# Tuning a minibinder against gliding motility protein GldC

The target, GldC from Saprospirales (possibly a single domain of it): MNSKVKKTSEITIKVGLDENNMPIAMDWAASDNPAGKTPQAVKGMLLSLFSERQKETLKIDLWTKDMQVQEMDRFVYQTLRGMADTYFKATQNKEMANALQQFVFYFGQQTNIIPKQEDVK

The starting minibinder, 89 residues long: MEVDLKKLSEEELLEYAVEIALEEVEGAKLVTPPILLRKSKKGNLYTVSVTIKDEEGQKYKVYVDYNVKTNEILVEVLPSYSLNDVEEQ

A model of the two together, with the target as the first chain:
């Protein structure tokens, strides 16, 4: 049974560059975002695009020059945590999702985002 | 200290995480059943993922981390833009 596109949703990311083509400002917006269509400023983006034709992943990772190490740590921590959640929802592979979340906890502890725990394997 | 986490079953921890998540955002409703993302090998640490939606349609991922040994709960609420969720009945 063939599916037809009923509605298109647009995600727009704008990247402001300095004279050396380095990102210094970024924002995002979505055409159907309930919080409104006003662009929202962000300091970083980790975007992974799985090519339909190539079956390979394109990475588009950008962050502004003024992003701090602590902000990057928090950004990566929250990204990894969400990746474990997404992977579980998409695959139902509990064992691998649990293993990913275990590393996420370790990462958060080592970067001082969360308190260290003693329940370590 | 109102709740003794050691006395809760896994099902009860999931249900409690939904209760916690729904209190974080006024008027929120559950989008999908809660997910047990992690249970540590010693059984002291749990992570529950809860997806909720406010009255305006904004989705949030709520992570509830339990330490049943110390009876501590950590809650993190992250705004989310997701289209692949399976809605609750």
């Amino acid at each position: 049974m063939n599916s037809k596109v009923k509605k298109t949703s647009e995600i727009t990311i704008k990247v402001g560059l300095d004279e050396n083509n380095m990102p210094i400002a970024m924002d995002w917006a979505a055409s159907d975002n309930p919080a409104g269509k006003t662009p929202q400023a962000v300091k970083g983006m980790l975007l992974s695009l799985f090519s339909e034709r190539q079956k390979e992943t394109l990475k588009i990772d950008l962050w502004t020059k003024d992003m701090q190490v602590q902000e990057m740590d928090r950004f990566v921590y929250q990204t990894l945590r969400g990746m474990a959640d997404t992977y579980f929802k998409a695959t139902q592979n509990k064992e691998m999702a649990n293993a990913l979340q275990q590393f996420v906890f370790y990462f958060g502890q080592q970067t001082n985002i969360i308190p260290k725990q003693e329940d370590v394997k | 200290m109102e709740v003794d986490l050691k006395k809760l079953s896994e099902e009860e921890l999931l249900e409690y995480a939904v209760e916690i998540a729904l209190e974080e955002v006024e008027g929120a409703k559950l989008v999908t059943p809660p997910i047990l993302l992690r249970k540590s090998k010693k059984g002291n640490l749990y992570t529950v993922s809860v997806t909720i939606k406010d009255e305006e349609g904004q989705k949030y991922k709520v992570y509830v981390d339990y330490n049943v040994k110390t009876n501590e709960i950590l809650v993190e609420v992250l705004p989310s833009y997701s289209l692949n969720d399976v809605e609750e009945q």

Much of the site is helical, including target Q78, R81, D85, F88 and K89 in one stretch and N98, Q101, Q102 and F105 in another. It also takes in a target loop around D119, and a patch of strand and loop formed by target S9, I11, W28, A30 and D32. The binder meets these surfaces with four strands and several loops.

All structures here are models, and computation, not measurement, decides whether a change strengthens binding, weakens it or leaves it alone. Each step mutates the parent, meaning the best binder so far.

## The strand patch and the helical face

Step 1. Binder L83 sits in a loop and has no lasting contact with the target. What does L83K do?

Result: The mutation is predicted to be beneficial, and it joins the parent. K83 forms a salt bridge with target D32. The gain probably comes from putting a long, positively charged side chain within reach of this carboxylate, to which leucine offers no polar partner.

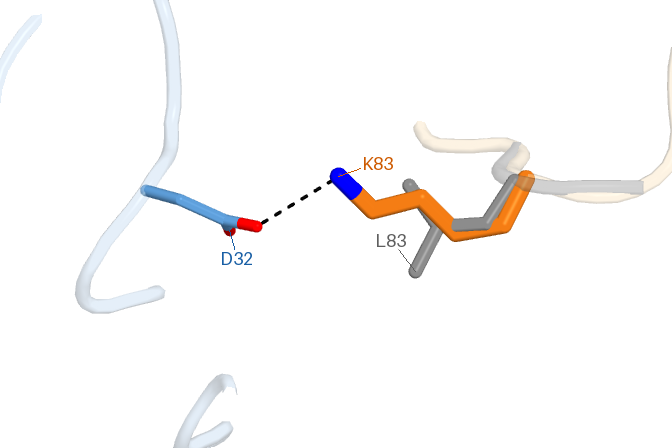
L83K beside target D32, with the old side chain in gray, the new one in orange and the target in blue. The close-ups each come from a single predicted structure, whose polar contacts are dashed; some don't hold up in repeat predictions, and the text doesn't count them.

Step 2. Binder D65, on strand 3, forms a salt bridge with target R81, and binder L78, on strand 4, rests against target Q78. How does D65N+L78Y fare?

Result: The pair is predicted to be deleterious, so the parent stands. N65 hydrogen-bonds to target R81 and touches F105, while Y78 still lies against target Q78. Binder E76 moves its hydrogen bond from target Q78 to Y77. Trading a charge pair for a neutral hydrogen bond may be the cost, but the two mutations are not tested apart.

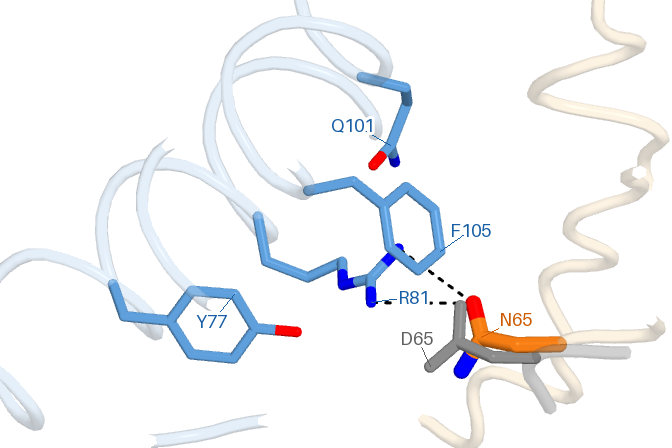
D65N with target Y77, R81, Q101 and F105.

Step 3. On strand 4, binder L74 only grazes target I114 and P115. What follows from L74Y?

Result: The change is predicted to be neutral and is not kept. The tyrosine finds no stable contact, and the leucine apparently contributes too little to be missed.

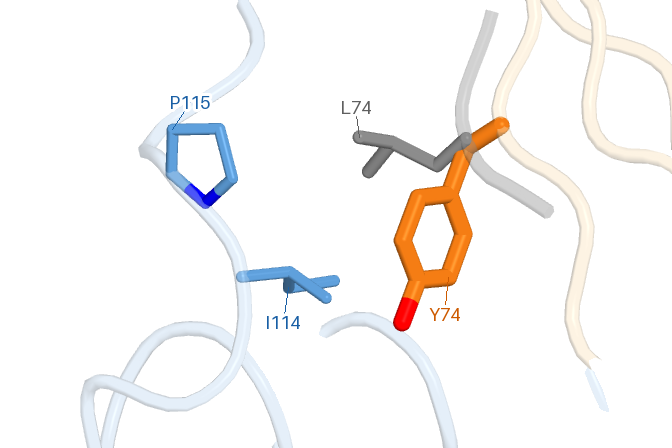
L74Y with target I114 and P115.

Step 4. Binder T51, on strand 2, hydrogen-bonds to target K89. What is the effect of a longer polar side chain, T51Q?

Result: A neutral effect is predicted, and T51 stays. Q51 merely brushes target K89, which suggests that the threonine's hydrogen bond is worth little on its own.

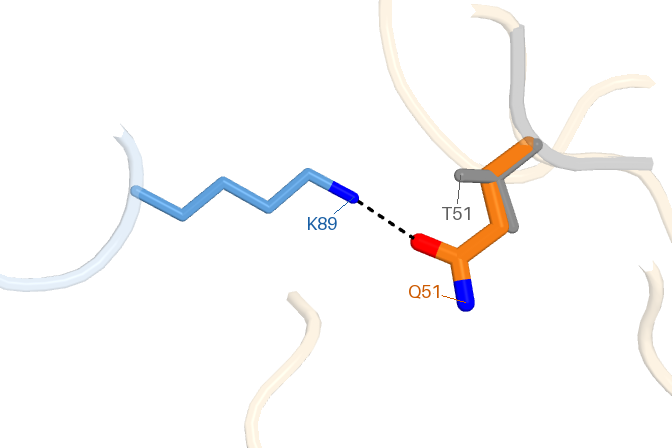
T51Q with target K89.

Step 5. From a binder loop, Y81 hydrogen-bonds to target S9 and D32 and nestles against I11, W28, A30 and D32. What happens with Y81E?

Result: Y81E is predicted to be strongly deleterious and is discarded. The binder can no longer be placed reliably on the target, so no new contacts can be described. Glutamate probably suits the nonpolar part of this patch poorly, and its charge may repel target D32.

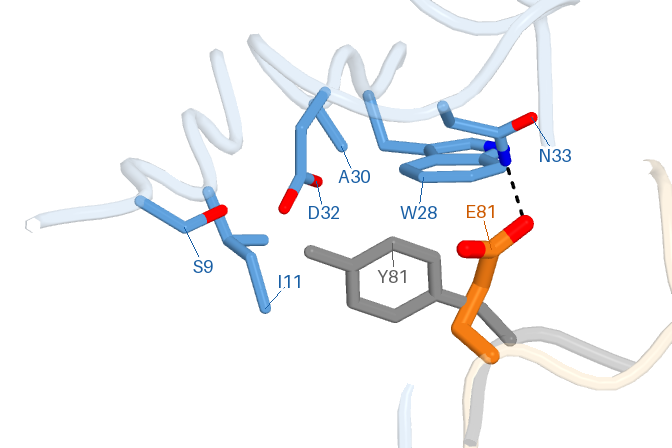
Y81E with target S9, I11, W28, A30 and D32.

Step 6. Binder E76, on strand 4, forms a salt bridge with target R81 and both touches and hydrogen-bonds to Q78. Binder Y81 covers the patch around target W28. How does E76Q+Y81K compare with the parent?

Result: This combination is predicted to be strongly deleterious and is dropped. No trustworthy arrangement of the complex emerges, and the share due to E76Q is unknown. Still, designs with either charge at binder position 81 now fare badly, pointing to the missing tyrosine as a common cause.

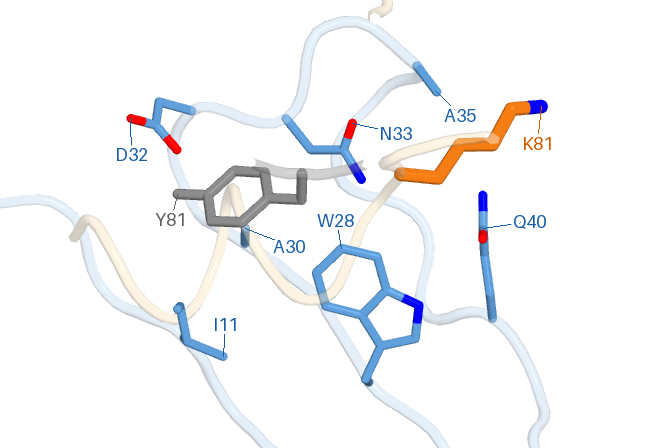
Y81K, laid onto the parent's pose, with target I11, W28, A30 and D32.

Step 7. Binder T51 hydrogen-bonds to target K89, while binder E76 engages target Q78 and R81. What does T51E+E76H do?

Result: The prediction is strongly deleterious, and neither mutation is kept. E51 makes no steady contact, although its charge complements target K89, and H76 only skims target Y77 and R81. Polar contacts disappear at both positions, but that need not explain so large a drop, and neither mutation can be singled out.

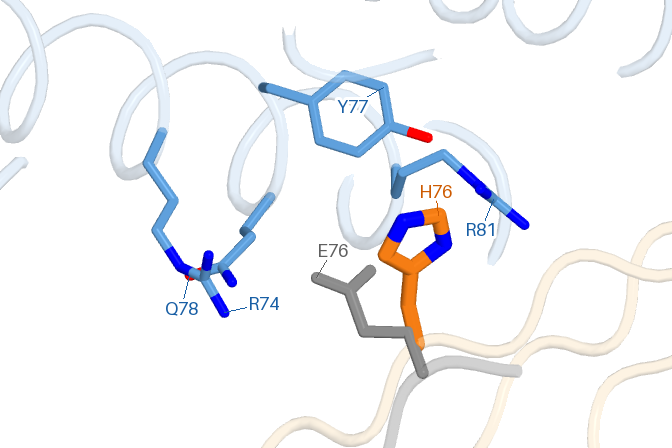
E76H with target R74, Y77, Q78 and R81.

## Around target Q101 and the D119 loop

Step 8. Binder T47, on strand 2, leans on target Q101. How does the design respond to T47Q?

Result: The mutation is predicted to be neutral, leaving the parent as it is. Q47 makes glancing contact with target R81, Q101 and F105. Elsewhere, binder L74 meets target P115, binder S40 and L45 lose contacts with target D119, and binder D85 loses its salt bridge to target K89. These shifts seem either minor or mutually offsetting.

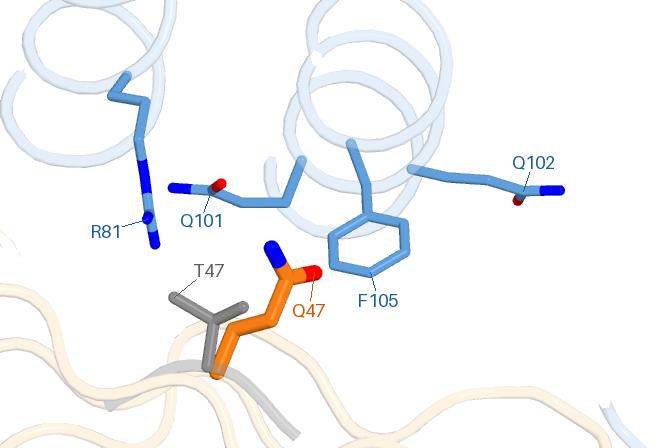
T47Q with target R81, Q101, Q102 and F105.

Step 9. Binder S40, in the loop after strand 1, hydrogen-bonds to target D119. What comes of S40D?

Result: It is predicted to be neutral and is set aside. D40 has no regular partner, and binder K42 and L45 also come away from target D119. One aspartate would be expected to avoid another, so the lack of a penalty suggests that this target loop supplies little of the predicted binding.

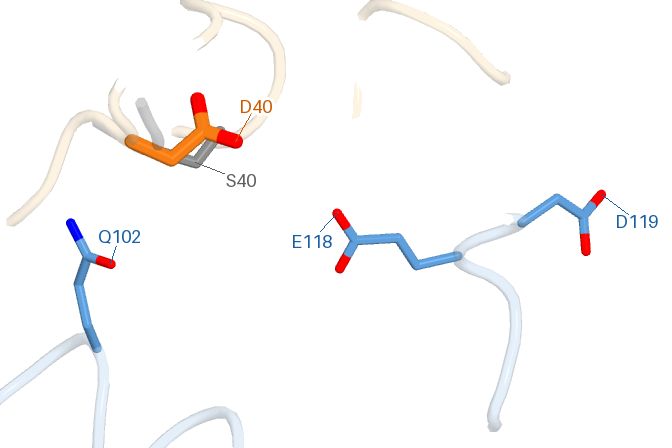
S40D with target Q102, E118 and D119.

Step 10. On strand 1, binder R38 lies across target Q101, Q102 and F105. What if it becomes short and nonpolar, as in R38V?

Result: The predicted effect is neutral, so R38 remains. V38 touches the same target residues plus N98, while binder S40, K42 and L45 lose contacts with target D119. Arginine appears to serve here as a packing surface, with no need for its charge.

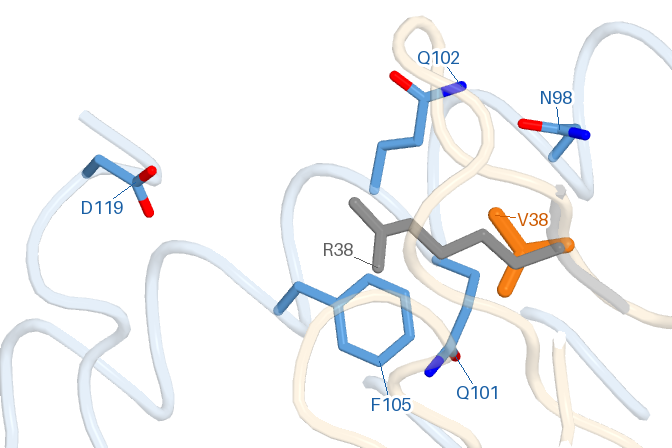
R38V with target N98, Q101, Q102, F105 and D119.

Step 11. Binder loop residue N44 touches target D119 and shares a backbone hydrogen bond with it. How does N44Y fare?

Result: This too is predicted to be neutral and is not carried forward. Y44 settles on no target residue, and binder S40, K42 and L45 again give up contacts with target D119. That strengthens the inference that these loop contacts are dispensable.

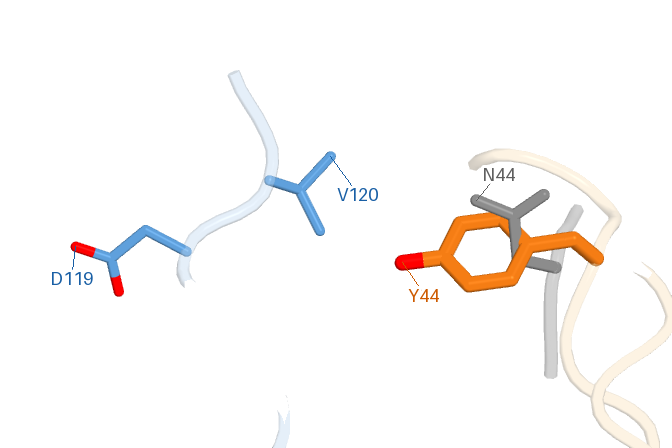
N44Y with target D119 and V120.

## From the W28 patch across the helices to E118

Step 12. Binder Y81 sets its ring against target I11, W28 and A30 and hydrogen-bonds to S9 and D32. What does a branched hydrocarbon side chain, Y81I, do here?

Result: Y81I is predicted to be strongly deleterious, and the tyrosine stays. The model yields no dependable placement of the binder. Hydrophobic character alone seems insufficient, and the patch probably needs the ring's reach and flat shape, the hydroxyl, or both.

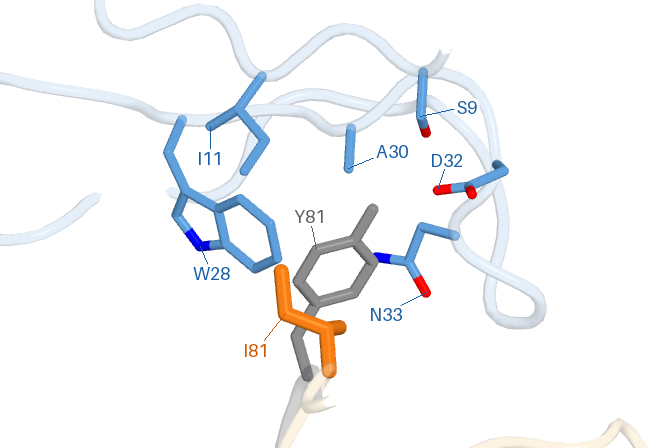
Y81I with target S9, I11, W28, A30 and D32.

Step 13. Binder L37, on strand 1, contacts target D85. Binder E76 has its hydrogen bond to target Q78 and salt bridge to target R81. What is the effect of L37M+E76L?

Result: Together they are predicted to be beneficial, and both enter the parent. M37 reaches target A84 and Q101 as well as D85, and L76 rests against target R81. Binder Y63 gains contact with target G82 and binder L74 with target P115, while binder S40, K42 and L45 lose contacts with target D119.

Flexible methionine may fill the space between the helical stretches better, and leucine may suit the hydrocarbon stem of the arginine, though neither can be credited alone. The polar contacts of E76 are evidently replaceable, so their loss is unlikely to be the whole explanation for step 7.

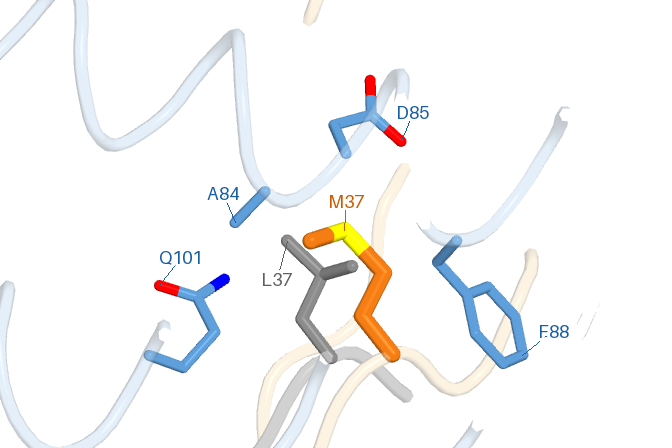
L37M with target A84, D85, F88 and Q101.

Step 14. In the new parent, binder R38 still spans target Q101, Q102 and F105. What happens with R38Y?

Result: The mutation is predicted to be beneficial and is adopted. Y38 keeps those contacts and adds target N98. Binder S40 and K42 return to target D119, while the contacts just gained with target G82 and P115 lapse. Valine reaches the same residues without benefit in step 10, albeit in an earlier parent, so the advantage may lie in how a broad ring fits against target F105 and the nearby amides.

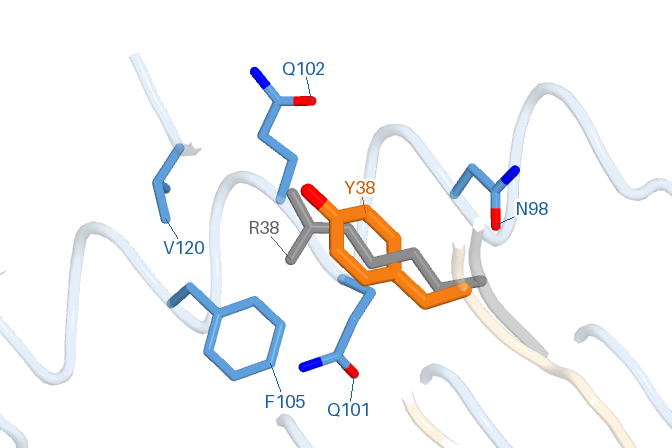
R38Y with target N98, Q101, Q102 and F105.

Step 15. Binder loop residue K42 touches target D119, and binder Y81 occupies the patch around target W28. How does K42R+Y81S turn out?

Result: A strongly deleterious effect is predicted, and the pair is rejected. S81 retains only a faint contact with target W28. R42 lies against target K121, bringing positive charges together, and binder S49 loses a hydrogen bond to target K89. Repulsion may contribute, but the other substitutions at binder position 81 suggest that removing the tyrosine could suffice. Serine has a hydroxyl, yet is presumably too short to use it in the same way.

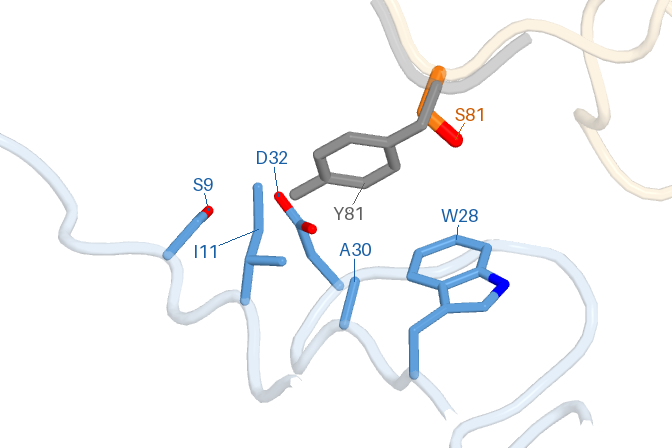
Y81S with target S9, I11, W28, A30 and D32.

Step 16. Binder D65 pairs with the charge of target R81 and also touches F105. What does D65L do?

Result: D65L is predicted to be strongly deleterious, so D65 stays. The complex has no convincing modelled arrangement. Leucine might suit the neighboring phenylalanine, but it cannot partner the arginine's charged group. This fits the milder loss in step 2, where asparagine at least keeps a hydrogen bond.

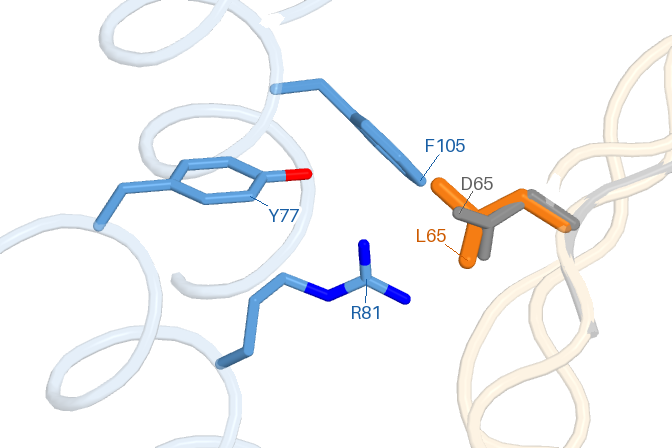
D65L, laid onto the parent's pose, with target Y77, R81 and F105.

Step 17. Binder K69, in the loop between strands 3 and 4, forms a salt bridge with target E118. What follows from K69L?

Result: The change is predicted to be neutral, and the parent keeps K69. L69 has no persistent target contact. The lost bridge probably counts for little, as is common for charge pairs between loops, where water competes for both partners.

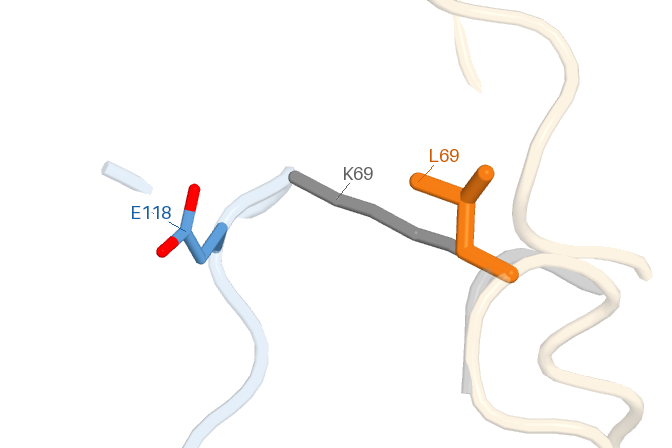
K69L with target E118.

## The interface as a whole

The best design is the one from step 14. It carries L37M+R38Y+E76L+L83K, has a confidently modelled interface, and is predicted to bind far better than the starting design.

Its sequence: MEVDLKKLSEEELLEYAVEIALEEVEGAKLVTPPILMYKSKKGNLYTVSVTIKDEEGQKYKVYVDYNVKTNEILVLVLPSYSKNDVEEQ

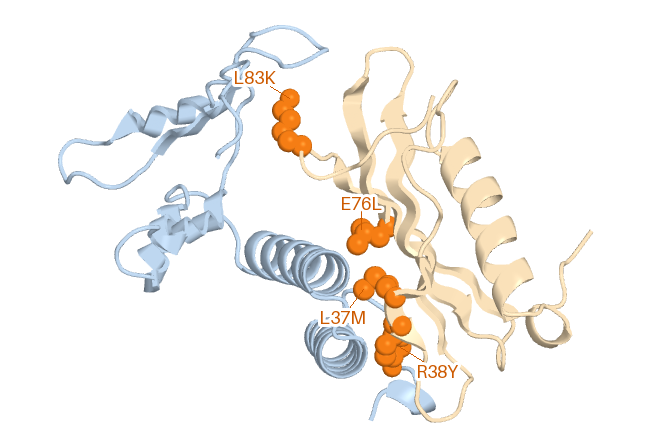
The final complex, with the target in pale blue, the binder in pale orange and the side chains that differ from the start as orange spheres.

The predictions favor two anchors on the binder. One is tyrosine at position 81, covering target I11, W28 and A30 and hydrogen-bonding to S9 and D32, with binder K83 adding a positive partner for target D32. The other is aspartate at position 65, facing target R81.

Along the helices, the predictions favor an aromatic side chain at binder position 38 and, as a pair, methionine at 37 and leucine at 76. Binder I35 also rests on target F88 and K89, and binder S49 and Y63 hydrogen-bond to target D85, though no step tests their importance. Binder positions 40, 44, 47, 69 and 74 tolerate the substitutions tried without gaining from them, as does position 51 with glutamine.

The predictions argue against charged, small or aliphatic replacements for binder Y81, against removing the charge of binder D65, and against the combination T51E+E76H.